The target is an Actinomycetes regulatory protein of the LuxR family, possibly just one domain of it.

Target sequence: MGLKLPLSELDARIIESIAAGERTVHIANKVYLSRQGVEYHVSKLLQRLRVPNRPALIAKVYSMGILSVGTWPPEVCRERLD

Starting binder sequence: DEEEEDFDDIISALAKIVNASKDSEEIILALKALLHYLAGKDNAKDLLSDKTKKELKKVLKKLSKSKNPKIAKIARKVLARIQ

Backbone model:
Amino acid sequence: MGLKLPLSELDARIIESIAAGERTVHIANKVYLSRQGVEYHVSKLLQRLRVPNRPALIAKVYSMGILSVGTWPPEVCRERLD
Amino acid sequence: DEEEEDFDDIISALAKIVNASKDSEEIILALKALLHYLAGKDNAKDLLSDKTKKELKKVLKKLSKSKNPKIAKIARKVLARIQ
């Protein structure tokens, strides 16, 4: 099933950064949020995908085809976003 | 100040998905992600814990004999990267 999640561009940027191994403080600077703001968005993503942590989140979005496997750094497949 | 890499944990999570899934497309995508992560680091197999390596090898050996030829082919490629 190719069901899409309602992911924002912000969500996509955070997912790409986590998959690339970027630190939370660096992600926060890139997306103009506090560290706590990034953690909040991550926690909401974990809840929506029913996964317990960041590694499981990344594994899940790869398995759903939301992250493409053809490039490094990882890129969200924008056609899979709403 | 650097956060620990979650490399081992991501590989372990992908292995669990591949092992539990009943959806061939999900398995194929997870296998491709495994290959992607393992190909992206020169010494990737040395970064895996013994536990993760054993878990992954067991699942990949089973899938390398899958009746789905795409699953079997990708599983063999991933297995070669960790042996």

Every structure and binding effect described here is a computed prediction, not a measurement.

## Variant 1: E2Q and A33L

Problem: The binder's Glu2 (helix 1) rests on target Arg23, and its Ala33 (helix 2) on target Tyr62. How is binding affected by E2Q with A33L?

Solution: Very negatively, by prediction, and the starting binder remains the working design. No reliable complex emerges. Leucine may be too bulky beside Tyr62, though Glu2 loses its charge at the same time.

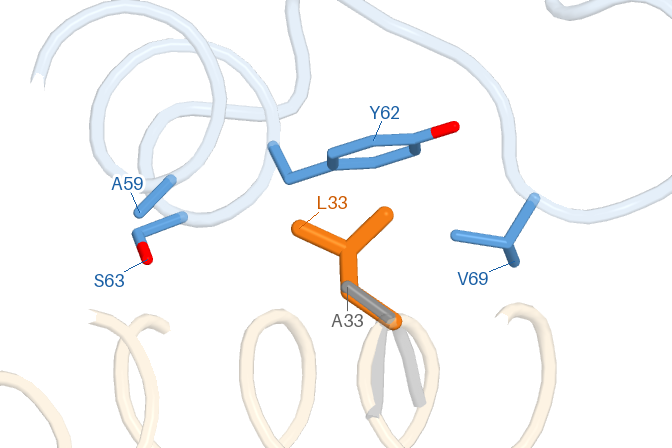
A33L laid onto the earlier pose near target Ala59, Tyr62, Ser63 and Val69, with the old side chain gray, the new one orange and target residues blue. Only one of the repeated predictions is pictured each time, with dashes for its possible hydrogen bonds; only those that persist from model to model count as bonds in the text.

## Variant 2: I10Y and A33R

Problem: Binder Ile10 (helix 1) packs against target Pro55 and Ile58, and binder Ala33 against Tyr62. Can I10Y with A33R be regarded as beneficial?

Solution: No, the pair is predicted to be highly detrimental and is discarded. The binder finds no convincing placement. Both side chains grow, so either could hold the helices away from the target.

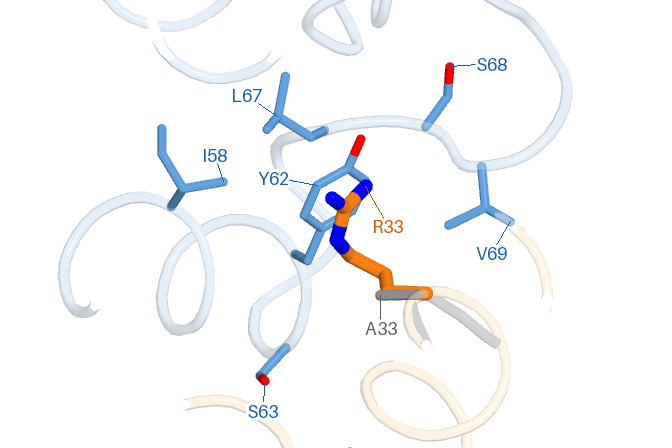
A33R laid onto the earlier pose near target Ile58, Tyr62, Ser63 and Val69.

## Variant 3: I10T and L29S

Problem: Binder Ile10 lies on target Pro55 and Ile58, and binder Leu29 (helix 2) on Ser63. Might the I10T, L29S variant be expected to bind more poorly?

Solution: Yes, poorer binding is expected, so the working design stays. Thr10 only grazes Pro55 and Ala59, Ser29 still meets Ser63, and binder His36 loses its hydrogen bond to the target's Thr71 backbone. Shrinking both side chains may leave the interface underfilled.

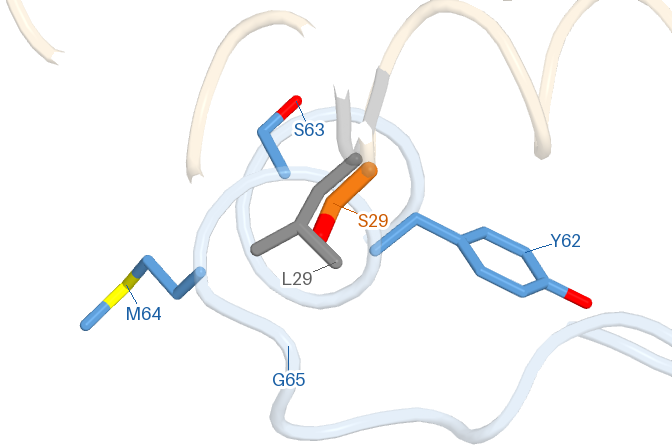
L29S beside target Tyr62, Ser63, Met64 and Gly65.

## Variant 4: E3I and D9N

Problem: In binder helix 1, Glu3 brushes target Arg23 and Asp9 sits on Pro55. Is this a worse binder than the working design after E3I and D9N?

Solution: No, predicted binding is about the same, and neither substitution is kept. Ile3 meets target Gly21, while Asn9 stays on Pro55. That contact with proline's uncharged ring apparently needs no negative charge.

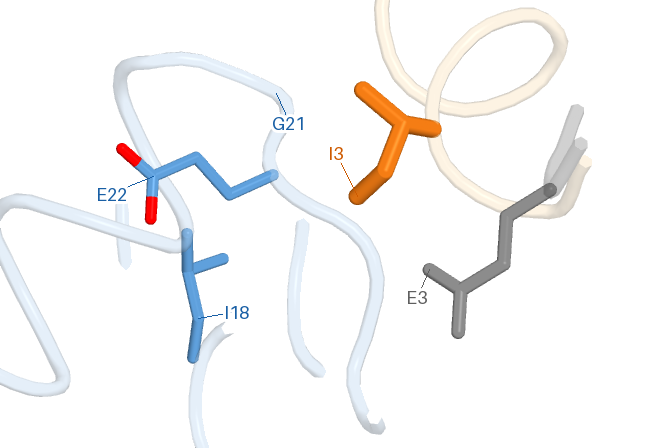
E3I near target Ile18, Gly21 and Glu22, with the old binder laid onto the new pose.

## Variant 5: D6F, L14R and H36I

Problem: In binder helix 1, Asp6 contacts target Pro55 and Leu14 contacts Ala59. Binder His36 (helix 2) lies against Tyr62, Val69 and Trp72 and hydrogen-bonds to the Thr71 backbone. D6F, L14R and H36I: good idea or bad idea?

Solution: Bad idea; predicted binding drops sharply, and all are rejected. No dependable pose results. Arginine brings charge to a nonpolar contact and isoleucine cannot replace histidine's hydrogen bond, but the substitutions cannot be judged separately.

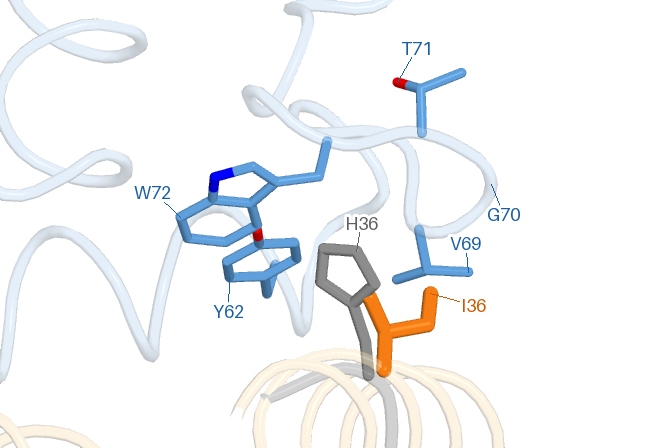
H36I laid onto the earlier pose near target Tyr62, Val69, Thr71 and Trp72.

## Variant 6: E2K, A13P and E26N

Problem: Binder Glu2 rests on target Arg23. Binder Ala13 (helix 1) skims Pro55, Ala56 and Ala59, and binder Glu26 (helix 2) skims Ser63. How do E2K, A13P and E26N affect binding?

Solution: Negatively, in the model, so none is kept. The binder docks differently: Lys2 has no lasting contact, Pro13 meets Ala59 and Asn26 grazes Pro55. Proline may distort helix 1, and lysine may be repelled by Arg23.

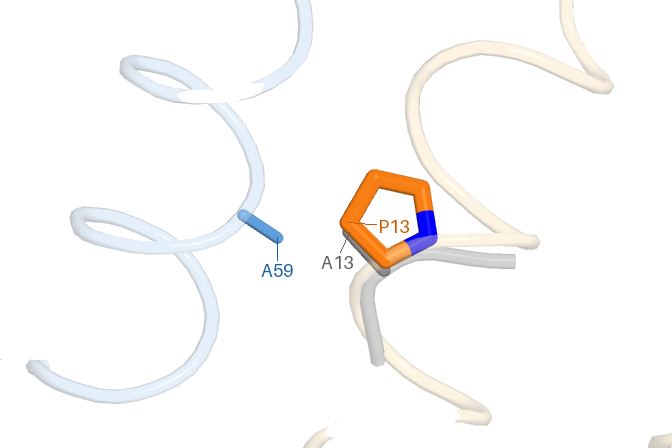
A13P near target Ala59, with the old binder laid onto the new pose.

## Variant 7: D9Q and K32R

Problem: Binder Asp9 lies on target Pro55, and binder Lys32 (helix 2) on Val69. Can D9Q with K32R be considered beneficial?

Solution: No, it is predicted to be inconsequential and is set aside. Both replacements keep the same partners. Binder Asp1 gains a salt bridge to target Arg23, and binder Glu2 a salt bridge to Arg54 and a hydrogen bond to Thr24. Such bonds at an exposed chain end may be worth little, since water competes for them.

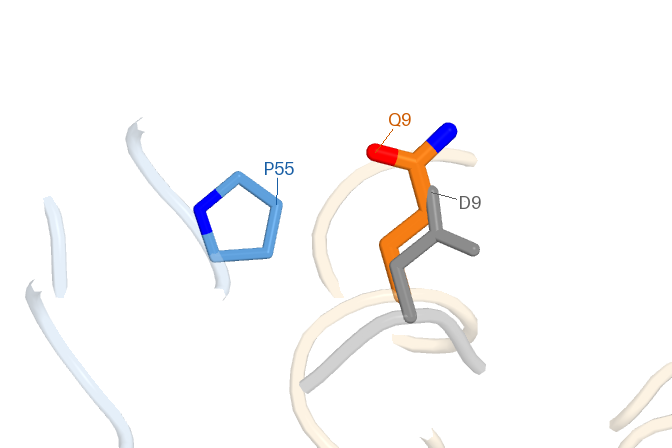
D9Q beside target Pro55.

## Variant 8: I10T, L29R and A30L

Problem: Binder Ile10 contacts target Pro55 and Ile58. In binder helix 2, Leu29 packs against Ser63 and Ala30 just reaches it. Might I10T, L29R and A30L together be expected to weaken binding?

Solution: No; the variant is predicted to bind better and becomes the working design. Thr10 keeps Pro55. Arg29 hydrogen-bonds to the backbone of Tyr62 and Ser63 and lies against Gly65, while Leu30 covers Tyr62 and Ser63. Binder Leu14 gains Tyr62 and binder Glu26 bonds to Ser63, although His36 loses its Thr71 bond.

Arginine suits the free backbone carbonyls at the end of a target helix, and leucine adds nonpolar surface. Both plausibly help, but neither is tested alone here.

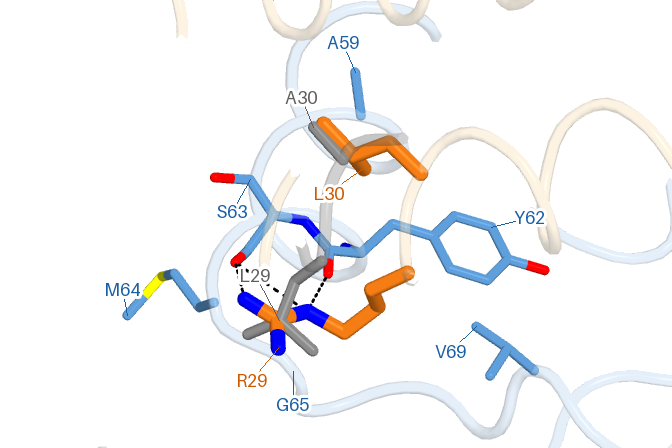
L29R and A30L near target Tyr62, Ser63, Met64 and Gly65.

## Variant 9: A13N

Problem: Binder Ala13 lightly touches target Pro55 and Ala59. Is this a worse binder after A13N?

Solution: Yes, it is predicted to bind worse, and alanine stays. Asn13 presses against target Ala56. A larger, polar group probably fits this nonpolar patch poorly, and asparagine also favors helices less than alanine does.

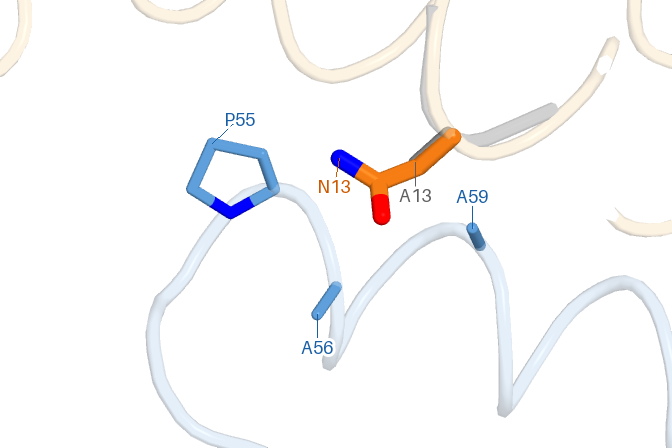
A13N beside target Pro55, Ala56 and Ala59.

## Variant 10: L14S and I17V

Problem: In binder helix 1, Leu14 packs against target Ala59 and Tyr62, and Ile17 against Ala59 and Ser63. L14S with I17V: good idea or bad idea?

Solution: Bad idea; modelled binding falls steeply, and the pair is dropped. The complex has no trustworthy arrangement. Losing leucine's nonpolar cover is a plausible cause, although the accompanying valine leaves that uncertain.

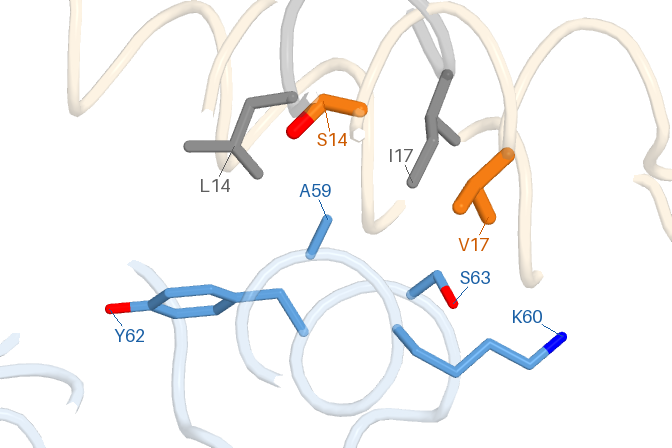
L14S and I17V near target Ala59, Lys60, Tyr62 and Ser63.

## Variant 11: E4K and A33G

Problem: Binder Glu4 (helix 1) has no stable target contact, while binder Ala33 rests on target Tyr62. How is binding affected by E4K with A33G?

Solution: Positively, by prediction, and both enter the working design. Lys4 also stays clear of the target, and Gly33 only skims Tyr62 and Val69. Binder His36 now packs against and hydrogen-bonds to Tyr62, and binder Thr10 reaches Ile58. The binder's Asp6 leaves Pro55, Ile17 leaves Ser63, and Glu26 loses its Ser63 bond. Removing a methyl group may let His36 settle against the tyrosine, though the charge reversal could also contribute.

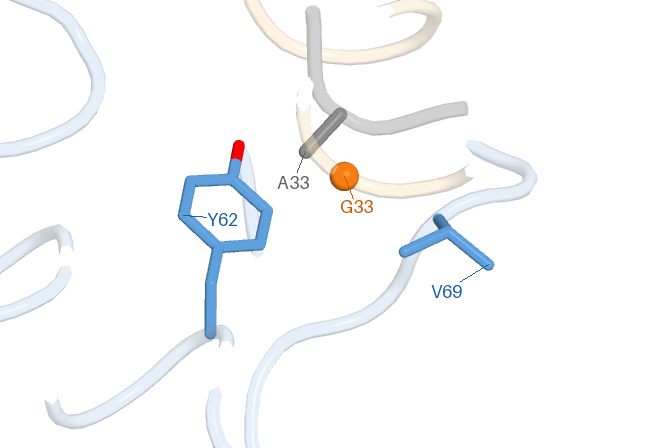
A33G beside target Tyr62 and Val69.

## Variant 12: D9E and G33A

Problem: Binder Asp9 sits on target Pro55, and binder Gly33 skims Tyr62 and Val69. Can D9E with G33A be regarded as beneficial?

Solution: No, it is predicted to be strongly detrimental and is rejected. Glu9 keeps Pro55, and Ala33 presses on Tyr62. Binder Tyr37 gains a hydrogen bond to the target's Ala19 backbone, but His36 loses its packing and bond with Tyr62 and its bond to the Ser68 backbone. This mirrors the previous variant and points to crowding at position 33, without clearing Glu9.

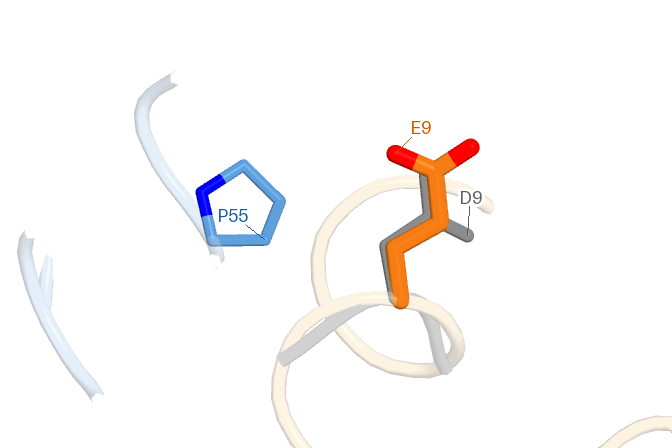
D9E beside target Pro55.

## Variant 13: E3M

Problem: Binder Glu3 brushes target Gly21 and Arg23. Might the E3M variant be expected to bind more poorly?

Solution: No; predicted binding is similar, and glutamate stays. Met3 packs against both residues, but extra contact at this edge of the interface seems to matter little.

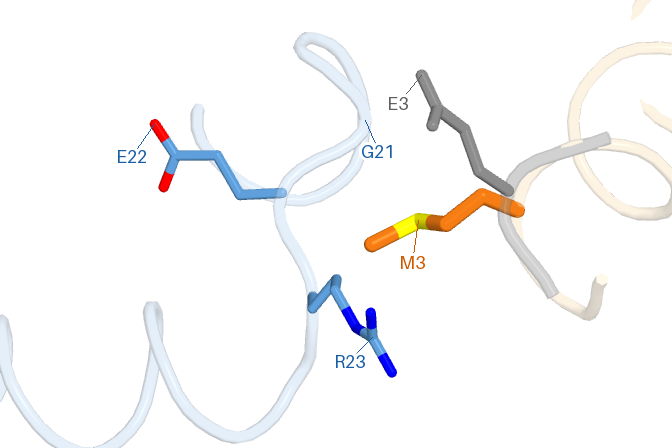
E3M beside target Gly21, Glu22 and Arg23.

## Variant 14: H36F

Problem: Binder His36 nestles among target Tyr62, Ser68, Val69, Trp72 and Pro74. It hydrogen-bonds to Tyr62 and to the backbone of Ser68 and Thr71. Is this a worse binder after H36F?

Solution: Yes, far worse by prediction, so histidine stays. No credible complex forms. Phenylalanine offers a larger ring without hydrogen-bonding atoms, probably leaving the pocket's polar groups unpartnered.

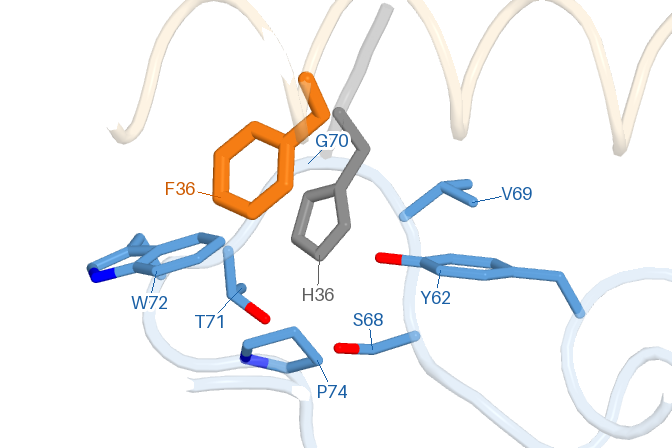
H36F among target Tyr62, Ser68, Val69, Thr71, Trp72 and Pro74.

## Variant 15: L14G and R29E

Problem: Binder Leu14 covers target Ala59 and Tyr62, and binder Arg29 hydrogen-bonds to the Ser63 backbone. L14G with R29E: good idea or bad idea?

Solution: Bad idea; computed binding drops heavily, and both are discarded. The binder's placement becomes uncertain. Glycine removes a nonpolar side chain, and glutamate cannot donate a hydrogen bond to a carbonyl. Either loss might suffice.

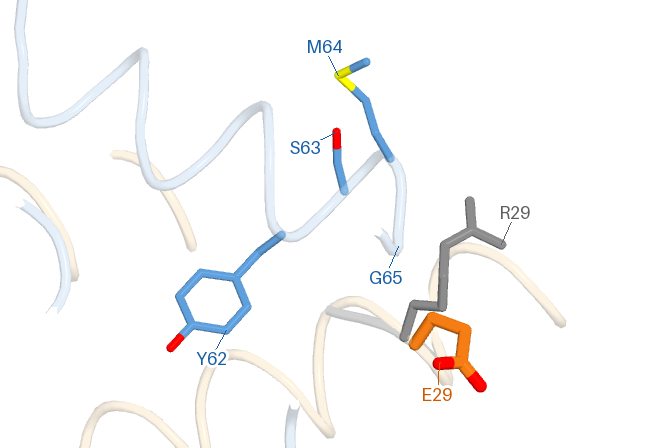
R29E laid onto the earlier pose near target Tyr62, Ser63, Met64 and Gly65.

## Variant 16: I17S

Problem: Binder Ile17 packs against target Ala59. How does I17S affect binding?

Solution: Positively, the model predicts, and serine joins the working design. Ser17 hardly reaches Ala59, but binder Ala13 now packs against Pro55 and binder Glu26 against Ser63. The smaller side chain may let its neighbors seat more closely.

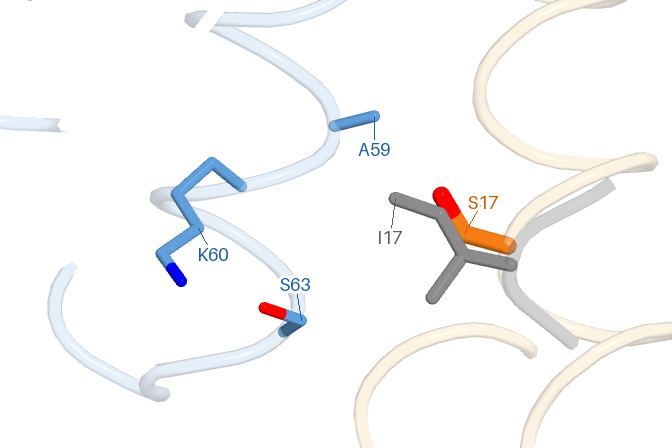
I17S near target Ala59, Lys60 and Ser63.

## Variant 17: R29V

Problem: Binder Arg29 lies against target Ser63 and hydrogen-bonds to its backbone. Can R29V be considered beneficial?

Solution: No, it is predicted to be very detrimental, so arginine stays. Val29 still contacts Ser63 but cannot make the bond. Binder Glu26 also loses its packing against Ser63, and His36 its packing against Tyr62 and Ser68. Arginine therefore seems to help position much of helix 2.

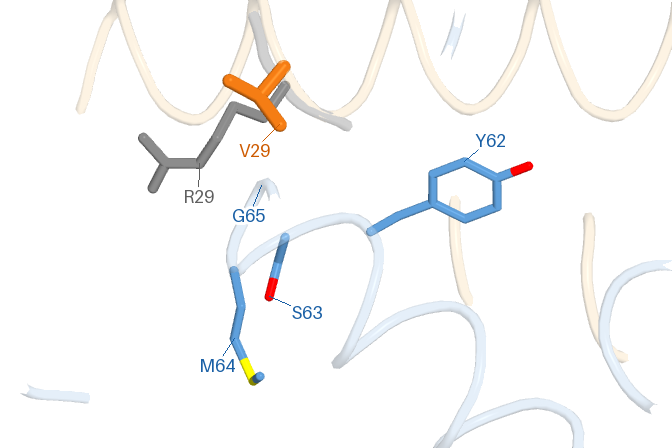
R29V beside target Tyr62, Ser63, Met64 and Gly65.

## Variant 18: H36Q

Problem: Binder His36 fills the pocket of target Tyr62, Ser68, Val69, Trp72 and Pro74, bonding to Tyr62 and the Ser68 and Thr71 backbone. Might H36Q be expected to weaken binding?

Solution: Yes, poorer binding is expected, and histidine stays. Gln36 keeps those hydrogen bonds and all the packing except against Ser68. Binder Leu30 gains Tyr62, and binder Tyr37 bonds to the Ala19 backbone. The contacts hardly explain the loss; perhaps a rigid ring fits better than a flexible amide.

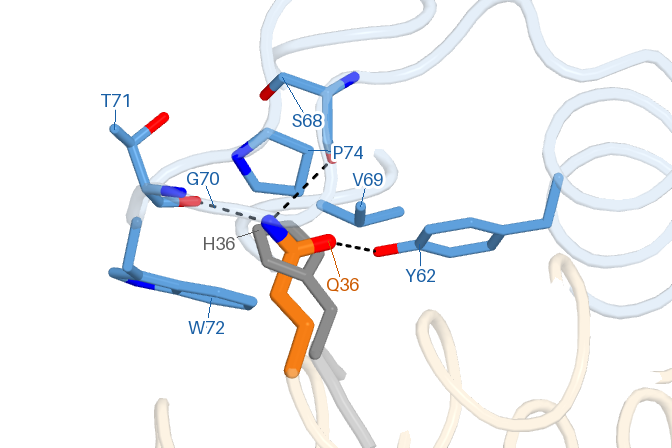
H36Q among target Tyr62, Ser68, Val69, Thr71, Trp72 and Pro74.

## What this target wants

The best design is variant 16, carrying E4K, I10T, I17S, L29R, A30L and A33G. It is predicted to bind far better than the starting binder, with a confidently modelled interface.

Final sequence: DEEKEDFDDTISALAKSVNASKDSEEIIRLLKGLLHYLAGKDNAKDLLSDKTKKELKKVLKKLSKSKNPKIAKIARKVLARIQ

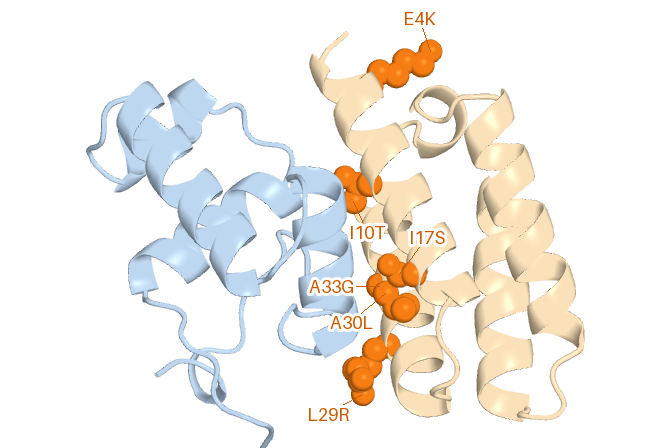
The whole final complex, with the target pale blue, the binder pale orange and side chains that differ from the start as orange spheres.

On binder helix 2, the predictions favor histidine at 36, combining a ring with hydrogen bonds in the pocket between target Tyr62 and the Ser68 to Pro74 loop. They favor arginine at 29, reaching the target's Ser63 backbone, and probably glycine at 33, leaving room for Tyr62. Around these, binder Glu26 and Leu30 contact Ser63, Lys32 contacts Val69, and Tyr37 lies against Ala19, Tyr62 and Trp72.

On binder helix 1, they favor small side chains at 13 and 17, with Asp9 and Thr10 against target Pro55 and Thr10 also against Ile58. Nonpolar Leu14, over Ala59 and Tyr62, appears worth keeping, though it is never changed alone.

The predictions argue against bulk at binder position 33, asparagine or probably proline at 13, and giving up the hydrogen bonds at 29 or 36. Extra contacts from the binder's first few residues bring no clear predicted benefit.